Interviewer: The target is a PEGA domain-containing protein from Myxococcia.

Target sequence: MTSDDAILYLKSNVRDAQLYIDGRFIAPLDALGGGVAVGPGTHRLELRREDYFSSYLELRVAHAERRKIVMNMAVTLP

Starting binder: GETVGQKATKDLLKLNLNAVKQLKKFAKESKSPKEYAEKAIPLLKENIEIVEKQIKHIEEHGSEDDSPHLNLHKKYLDQLKRLLKKDKKIAAQ

Computed backbone of the complex, before any changes:
Amino acid sequence: MTSDDAILYLKSNVRDAQLYIDGRFIAPLDALGGGVAVGPGTHRLELRREDYFSSYLELRVAHAERRKIVMNMAVTLP
Amino acid sequence: GETVGQKATKDLLKLNLNAVKQLKKFAKESKSPKEYAEKAIPLLKENIEIVEKQIKHIEEHGSEDDSPHLNLHKKYLDQLKRLLKKDKKIAAQ
Repeated sequence: MTSDDAILYLKSNVRDAQLYIDGRFIAPLDALGGGVAVGPGTHRLELRREDYFSSYLELRVAHAERRKIVMNMAVTLP
Repeated sequence: GETVGQKATKDLLKLNLNAVKQLKKFAKESKSPKEYAEKAIPLLKENIEIVEKQIKHIEEHGSEDDSPHLNLHKKYLDQLKRLLKKDKKIAAQ
């Protein structure tokens, strides 16, 4: 984490959703303990969980930005 | 406060969970793929109508911040349409 980093505060209805940022696995959401730091610029966020549709978001964040993001997930139909 | 997309998504998640419950019930009750498809078709059609209205509502009244909510609705709609097409073929056999 640097002074340039943005902090993302992610919320979801699937509390153990697996967070990927720019294609790399970060952690389940409920294991983060807080926000997640990313450099300024454009990032691709993805939440994955078995039996749910993956959720994607591309966002641009500014230097030292703090942003609250809600990414809910729906269950795949049987 | 709560955005247009966040409000719509609360309704979508309720619709989604009910659809999962009903489809599982139909699977347990049905004695054949044709019987399952015949029960599923009206449920899928109802969901499609509702989700299409929600998508239009988000597109008309939402903001850029609602992008993940709109994307979720569109993914759900795509699956509903794919399943409806599949089940119509099965029911017609």

Designer: All structures and outcomes here are computed predictions, not measurements.

Interviewer: What does the first step, P68N/K75Q in the binder's third helix, do?

Designer: Pro68 rests against target Leu57, and Lys75 hydrogen-bonds to the backbone of target Ser54. Predicted affinity rises, making this the parent, the design that later replacements build on. Both contacts survive, while Asn68 bonds to the backbone of target Val70 and Gln75 meets target Phe53. Either addition could explain the gain.

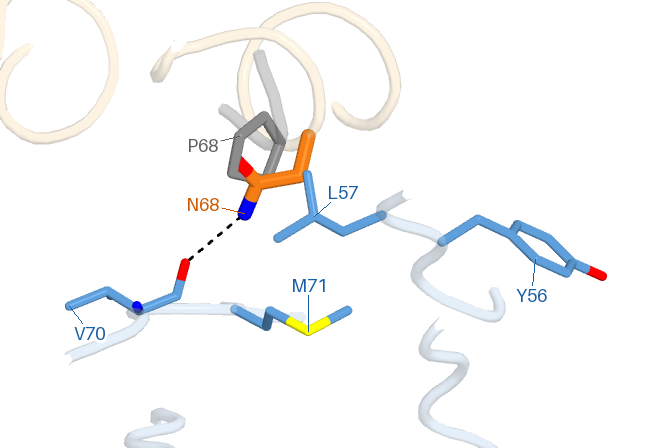
P68N beside target Leu57 and Val70, with the old side chain gray, the new one orange and target residues blue. Here and below, any dashes link polar atoms that lie close in one sampled model; the text counts only contacts that most of the models share.

Interviewer: And N68R/L72V?

Designer: Asn68 bridges target Leu57 and Val70, and Leu72 covers target Met73 and Ala74. Predicted affinity falls. Val72 keeps both partners, but Arg68 only grazes Val70, so the lost backbone bond is a plausible cause, despite a new one from binder Asn71 to target Tyr56.

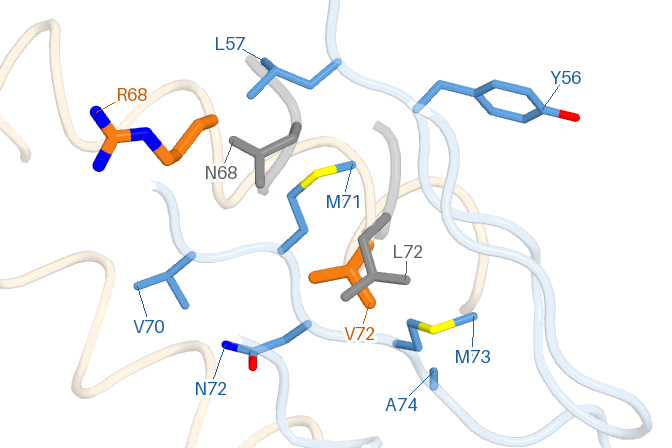
N68R/L72V with target Leu57, Val70, Met73 and Ala74.

Interviewer: What about N16W/Q75N?

Designer: Asn16, in the first helix, lies against target Ala74 and Val75 and bonds to the latter's backbone. Gln75 engages target Phe53 and Ser54. Predicted affinity falls sharply, and the binder cannot be placed reliably. Tryptophan may be too bulky, or asparagine too short, to preserve those bonds.

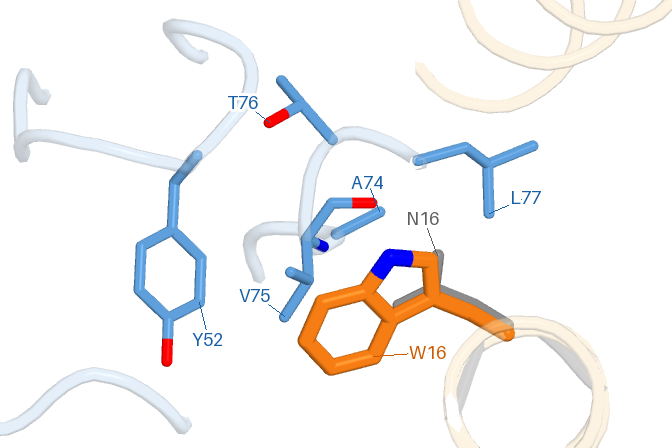
N16W laid onto the parent's pose, near target Ala74 and Val75.

Interviewer: How does S67A/L80A fare?

Designer: Ser67 skims target Leu57, while Leu80 presses on target Leu77. This step brings a fall in predicted affinity. Ala67 has no lasting contact and Ala80 hardly reaches Leu77. Reduced hydrophobic cover probably outweighs a new contact between binder Tyr76 and target Phe53.

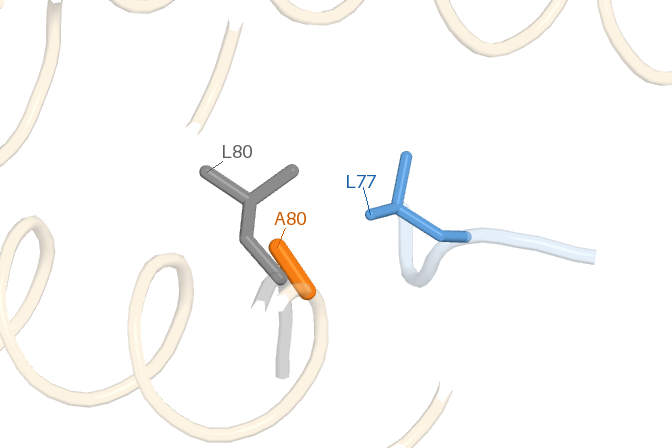
L80A beside target Leu77.

Interviewer: What happens with Y76V/Q79M?

Designer: Both original residues touch target Leu77; Gln79 also bonds to its backbone and meets target Phe53 and Thr76. Predicted affinity falls steeply. Val76 merely brushes target Ala74, and Met79 keeps the packing without the hydrogen bond. Either loss may matter.

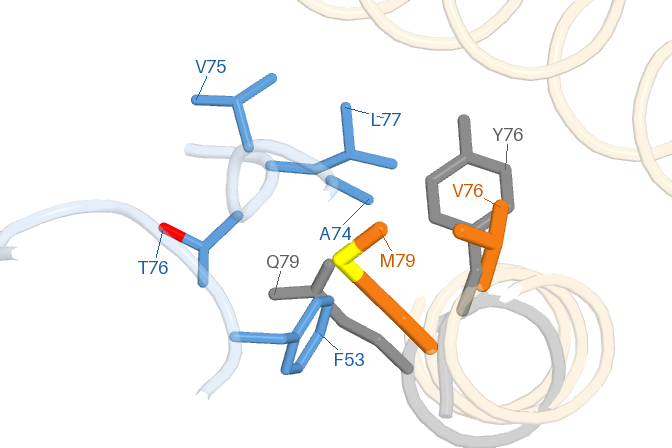
Y76V/Q79M with target Phe53, Ala74, Thr76 and Leu77.

Interviewer: And V20W/Q79Y?

Designer: Val20 sits against target Val75 and Pro78, on the loop Gln79 holds. Here predicted affinity falls. Trp20 keeps only Val75, while Tyr79 retains the backbone bond but loses target Thr76. Other contacts shift, and binder Gln75 loses its bond, suggesting that the larger rings disturb the fit.

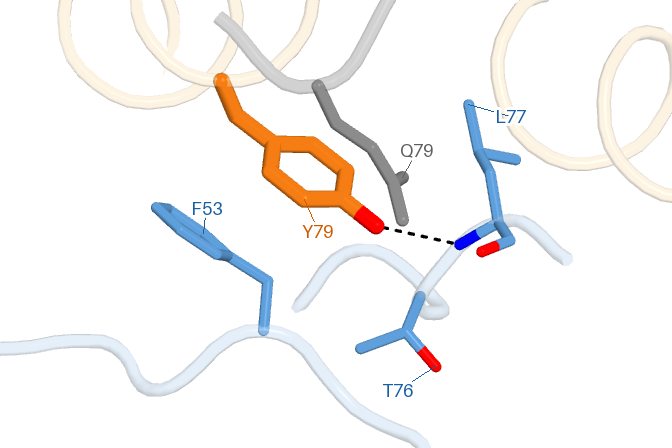
Q79Y among target Phe53, Thr76 and Leu77.

Interviewer: What comes of A19W/L72A?

Designer: Ala19 lightly touches target Leu77, and Leu72 covers target Met73 and Ala74. There is a large fall in predicted affinity, with no dependable arrangement of the complex. Crowding at binder position 19 or a cavity at 72 could be responsible.

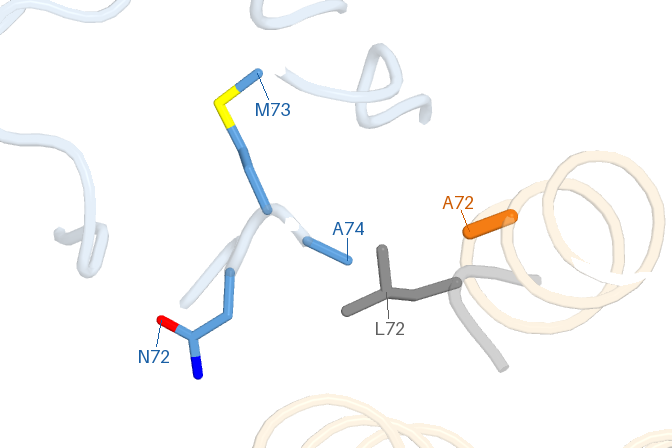
L72A with target Asn72, Met73 and Ala74.

Interviewer: Suppose the step is L72H/Q79L?

Designer: That changes the leucine over target Met73 and Ala74 and the glutamine bonded to target Leu77. Predicted affinity is about level, so the parent stays. His72 bonds to the backbone of target Asn72, Leu79 touches only target Phe53, and binder Asn71 bonds to target Tyr56. The new bonds may offset the losses.

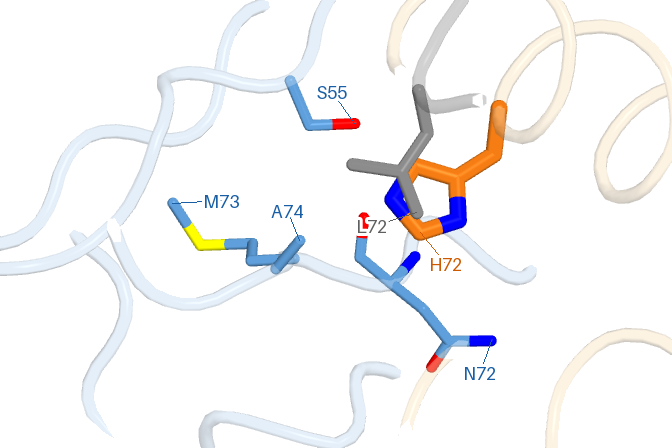
L72H near target Ser55, Asn72, Met73 and Ala74.

Interviewer: How about Q6A/Q79W?

Designer: Gln6 leans on target Val70, and Gln79 spans target Phe53, Thr76 and Leu77. Predicted affinity falls. Ala6 makes no stable contact and Trp79 keeps only Phe53, which probably loosens both ends of the interface.

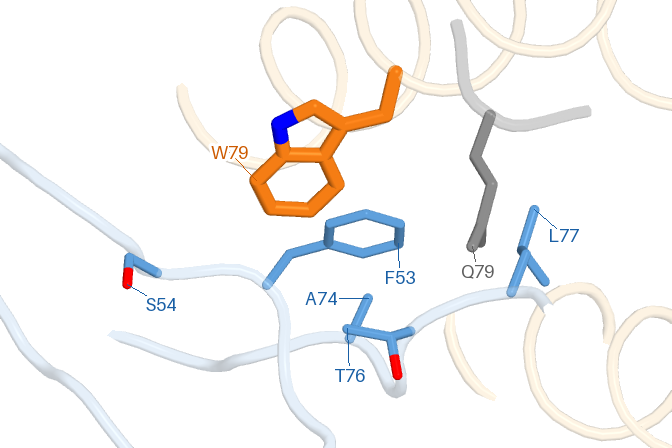
Q79W with target Phe53, Thr76 and Leu77.

Interviewer: And N16F/Q75Y?

Designer: The original amides bond to the target backbone at Val75 and Ser54. With the rings in their place, predicted affinity falls sharply and no trustworthy pose emerges. Phenylalanine's side chain cannot supply such a bond, though either replacement could be at fault.

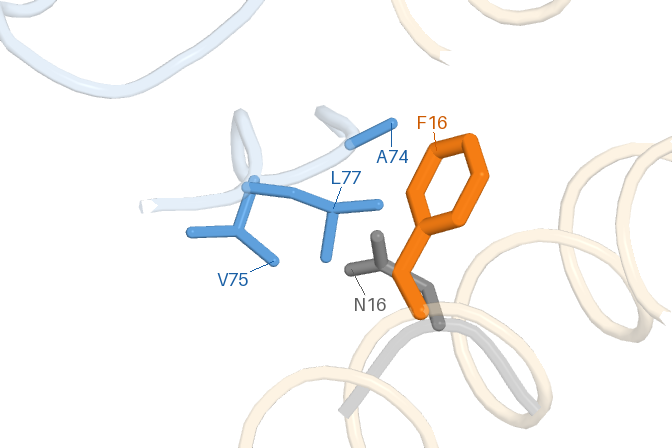
N16F beside target Ala74, Val75 and Leu77.

Interviewer: What does L13P/L72F do?

Designer: Leu13 nestles among target Asn13, Asn72 and Ala74, and binder Leu72 also meets Ala74. Predicted affinity falls a long way, leaving the binder's placement uncertain. Proline may disrupt the first helix, and phenylalanine may crowd the interface.

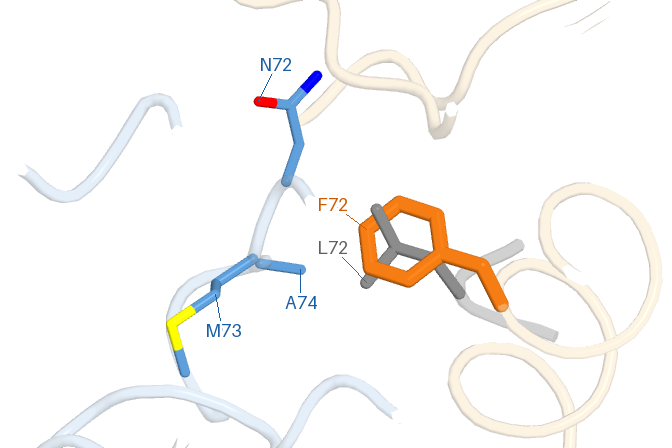
L72F with target Asn72, Met73 and Ala74.

Interviewer: What about L13Q/N16F?

Designer: Leu13 and Asn16 share target Ala74, with Asn16 also bonded to target Val75. The fall in predicted affinity is large. Gln13 hydrogen-bonds to target Asn13 and Tyr52, while Phe16 touches Val75 without bonding. The new polar contacts apparently cannot replace the lost packing and backbone bond.

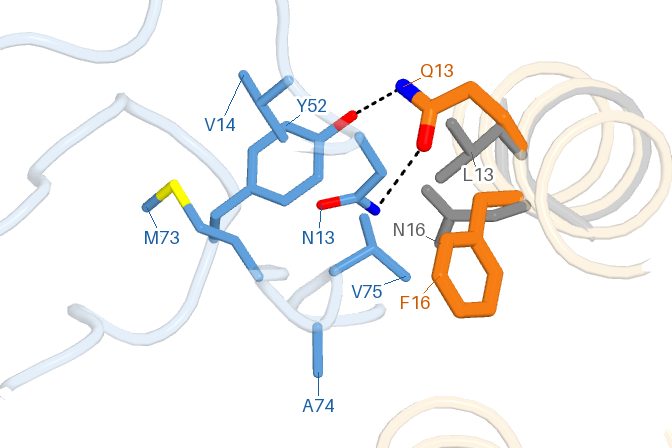
L13Q/N16F near target Asn13, Tyr52 and Val75, with the parent laid onto the new pose.

Interviewer: And L72S/Q75H?

Designer: Leu72 contacts target Met73 and Ala74, and Gln75 contacts target Phe53 and Ser54. Predicted affinity falls heavily, and the pose is too uncertain to read. Small, polar serine may leave a gap, and histidine may miss the backbone bond.

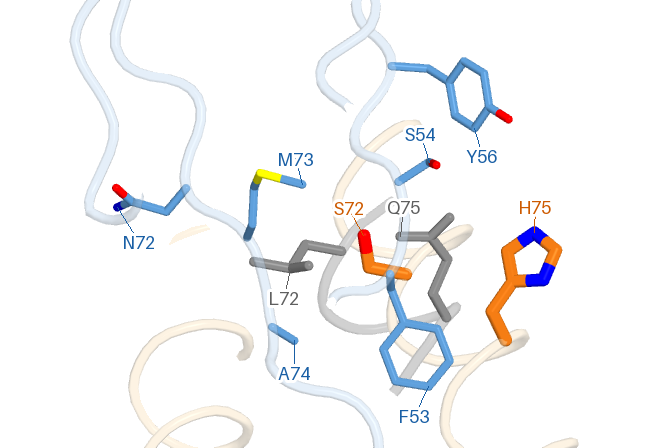
L72S/Q75H with target Phe53, Ser54, Met73 and Ala74.

Interviewer: How does N16Q/Q79Y turn out?

Designer: Asn16 and Gln79 hold the target backbone at Val75 and Leu77. Predicted affinity falls steeply, with no reliable pose. Tyr79 allows a pose alongside V20W, so I suspect that even one extra methylene at binder position 16 spoils the geometry.

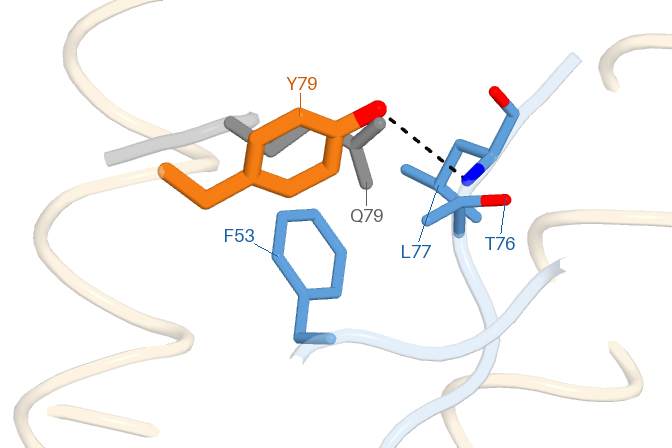
Q79Y beside target Phe53, Thr76 and Leu77.

Interviewer: What of H73L/Q79Y?

Designer: His73 has no persistent target contact, whereas Gln79 meets target Phe53, Thr76 and Leu77. Predicted affinity falls. Leu73 finds no partner, Tyr79 again loses Thr76, and binder Gln75 again loses its bond. The repetition suggests that tyrosine fits poorly, without isolating it.

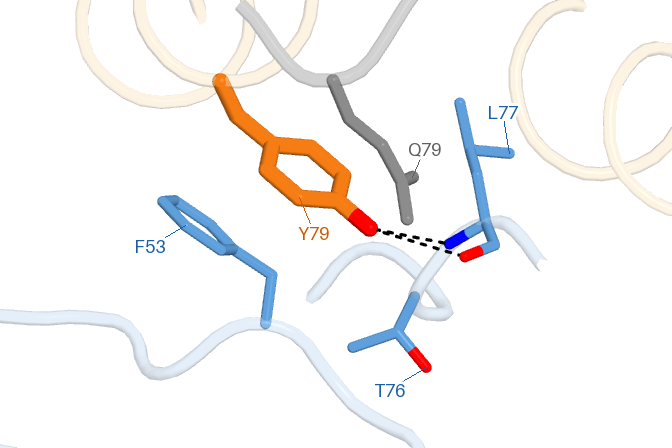
Q79Y with target Phe53, Thr76 and Leu77.

Interviewer: And Q6E/E49K?

Designer: Gln6 touches target Val70; Glu49, in the binder's second helix, has no regular target partner. Predicted affinity is essentially unchanged, and the parent stays. Glu6 keeps the contact and Lys49 adds none, so similar shape may matter more than charge at position 6.

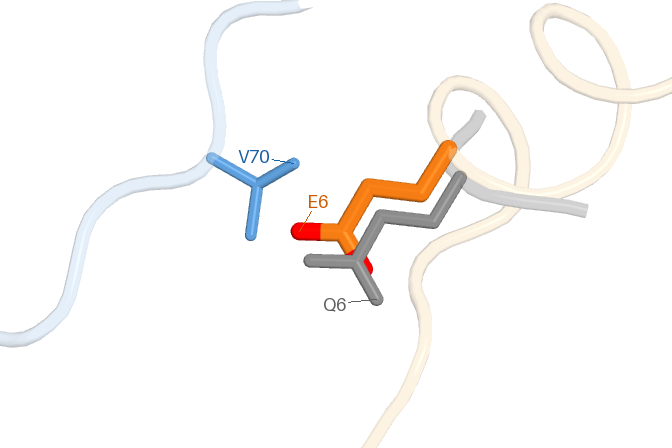
Q6E beside target Val70.

Interviewer: What happens with A8V/N71Q?

Designer: Ala8 makes no sustained target contact, and Asn71 grazes target Tyr56. Predicted affinity rises, and this becomes the parent. Val8 still lacks a partner and Gln71 still only grazes Tyr56, so the contacts do not explain the gain.

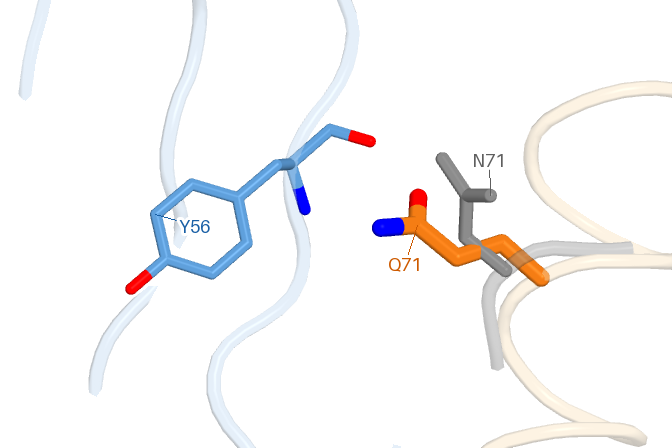
N71Q beside target Tyr56.

Interviewer: How about H69F/L72V?

Designer: His69 rests on target Val70, and in this parent Leu72 meets target Asn72, Met73 and Ala74. The pair gives a rise in predicted affinity and is kept. Phe69 contacts Val70, Val72 retains Met73 and Ala74, and binder Gln71 now lies against target Tyr56 and bonds to its backbone, although binder Asn68 leaves target Leu57. Phenylalanine may suit the nonpolar valine better. Both steps containing L72V gain a bond to Tyr56, so the smaller residue may let the helix settle, a benefit perhaps masked earlier by Arg68.

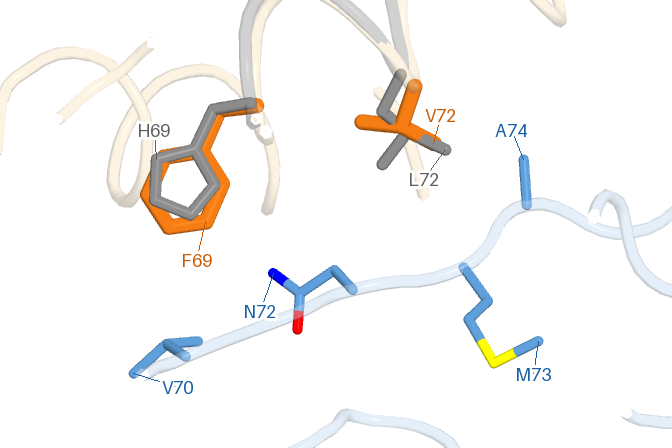
H69F/L72V with target Val70, Asn72, Met73 and Ala74.

Interviewer: Which design is best overall?

Designer: The one carrying A8V/P68N/H69F/N71Q/L72V/K75Q, with a confidently modelled interface and predicted affinity far above the start.

Its sequence: GETVGQKVTKDLLKLNLNAVKQLKKFAKESKSPKEYAEKAIPLLKENIEIVEKQIKHIEEHGSEDDSNFLQVHKQYLDQLKRLLKKDKKIAAQ

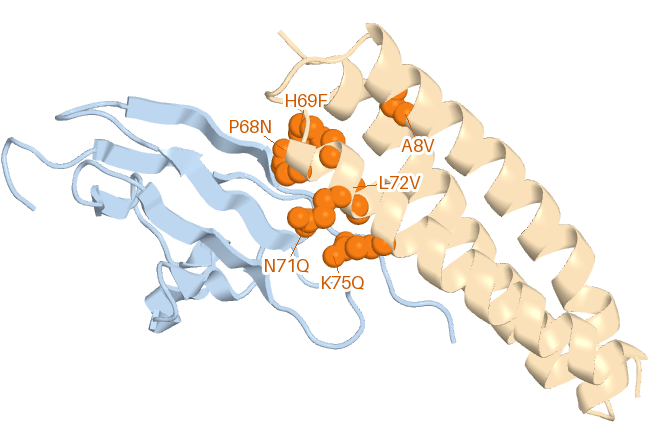
The final complex, with the target pale blue, the binder pale orange and side chains that differ from the start as orange spheres.

Interviewer: So what does this target want from a binder?

Designer: The predictions favor amide side chains that reach its exposed backbone: binder Asn16, Asn68, Gln71, Gln75 and Gln79 bond to target Val75, Val70, Tyr56, Ser54 and Leu77, respectively. Around these they favor hydrophobic packing, with binder Leu13 and Val72 at target Ala74, binder Val20 at target Val75, binder Phe69 at target Val70, and binder Leu23, Tyr76, Leu80 and Leu83 around target Leu77.

Since the replacements come in pairs, individual blame is tentative. Still, the predictions argue against replacing binder Asn16, putting rings at 20, 75 or 79, or shrinking 76 or 80. They also disfavor proline or glutamine at 13, arginine at 68, and alanine, serine or phenylalanine at 72.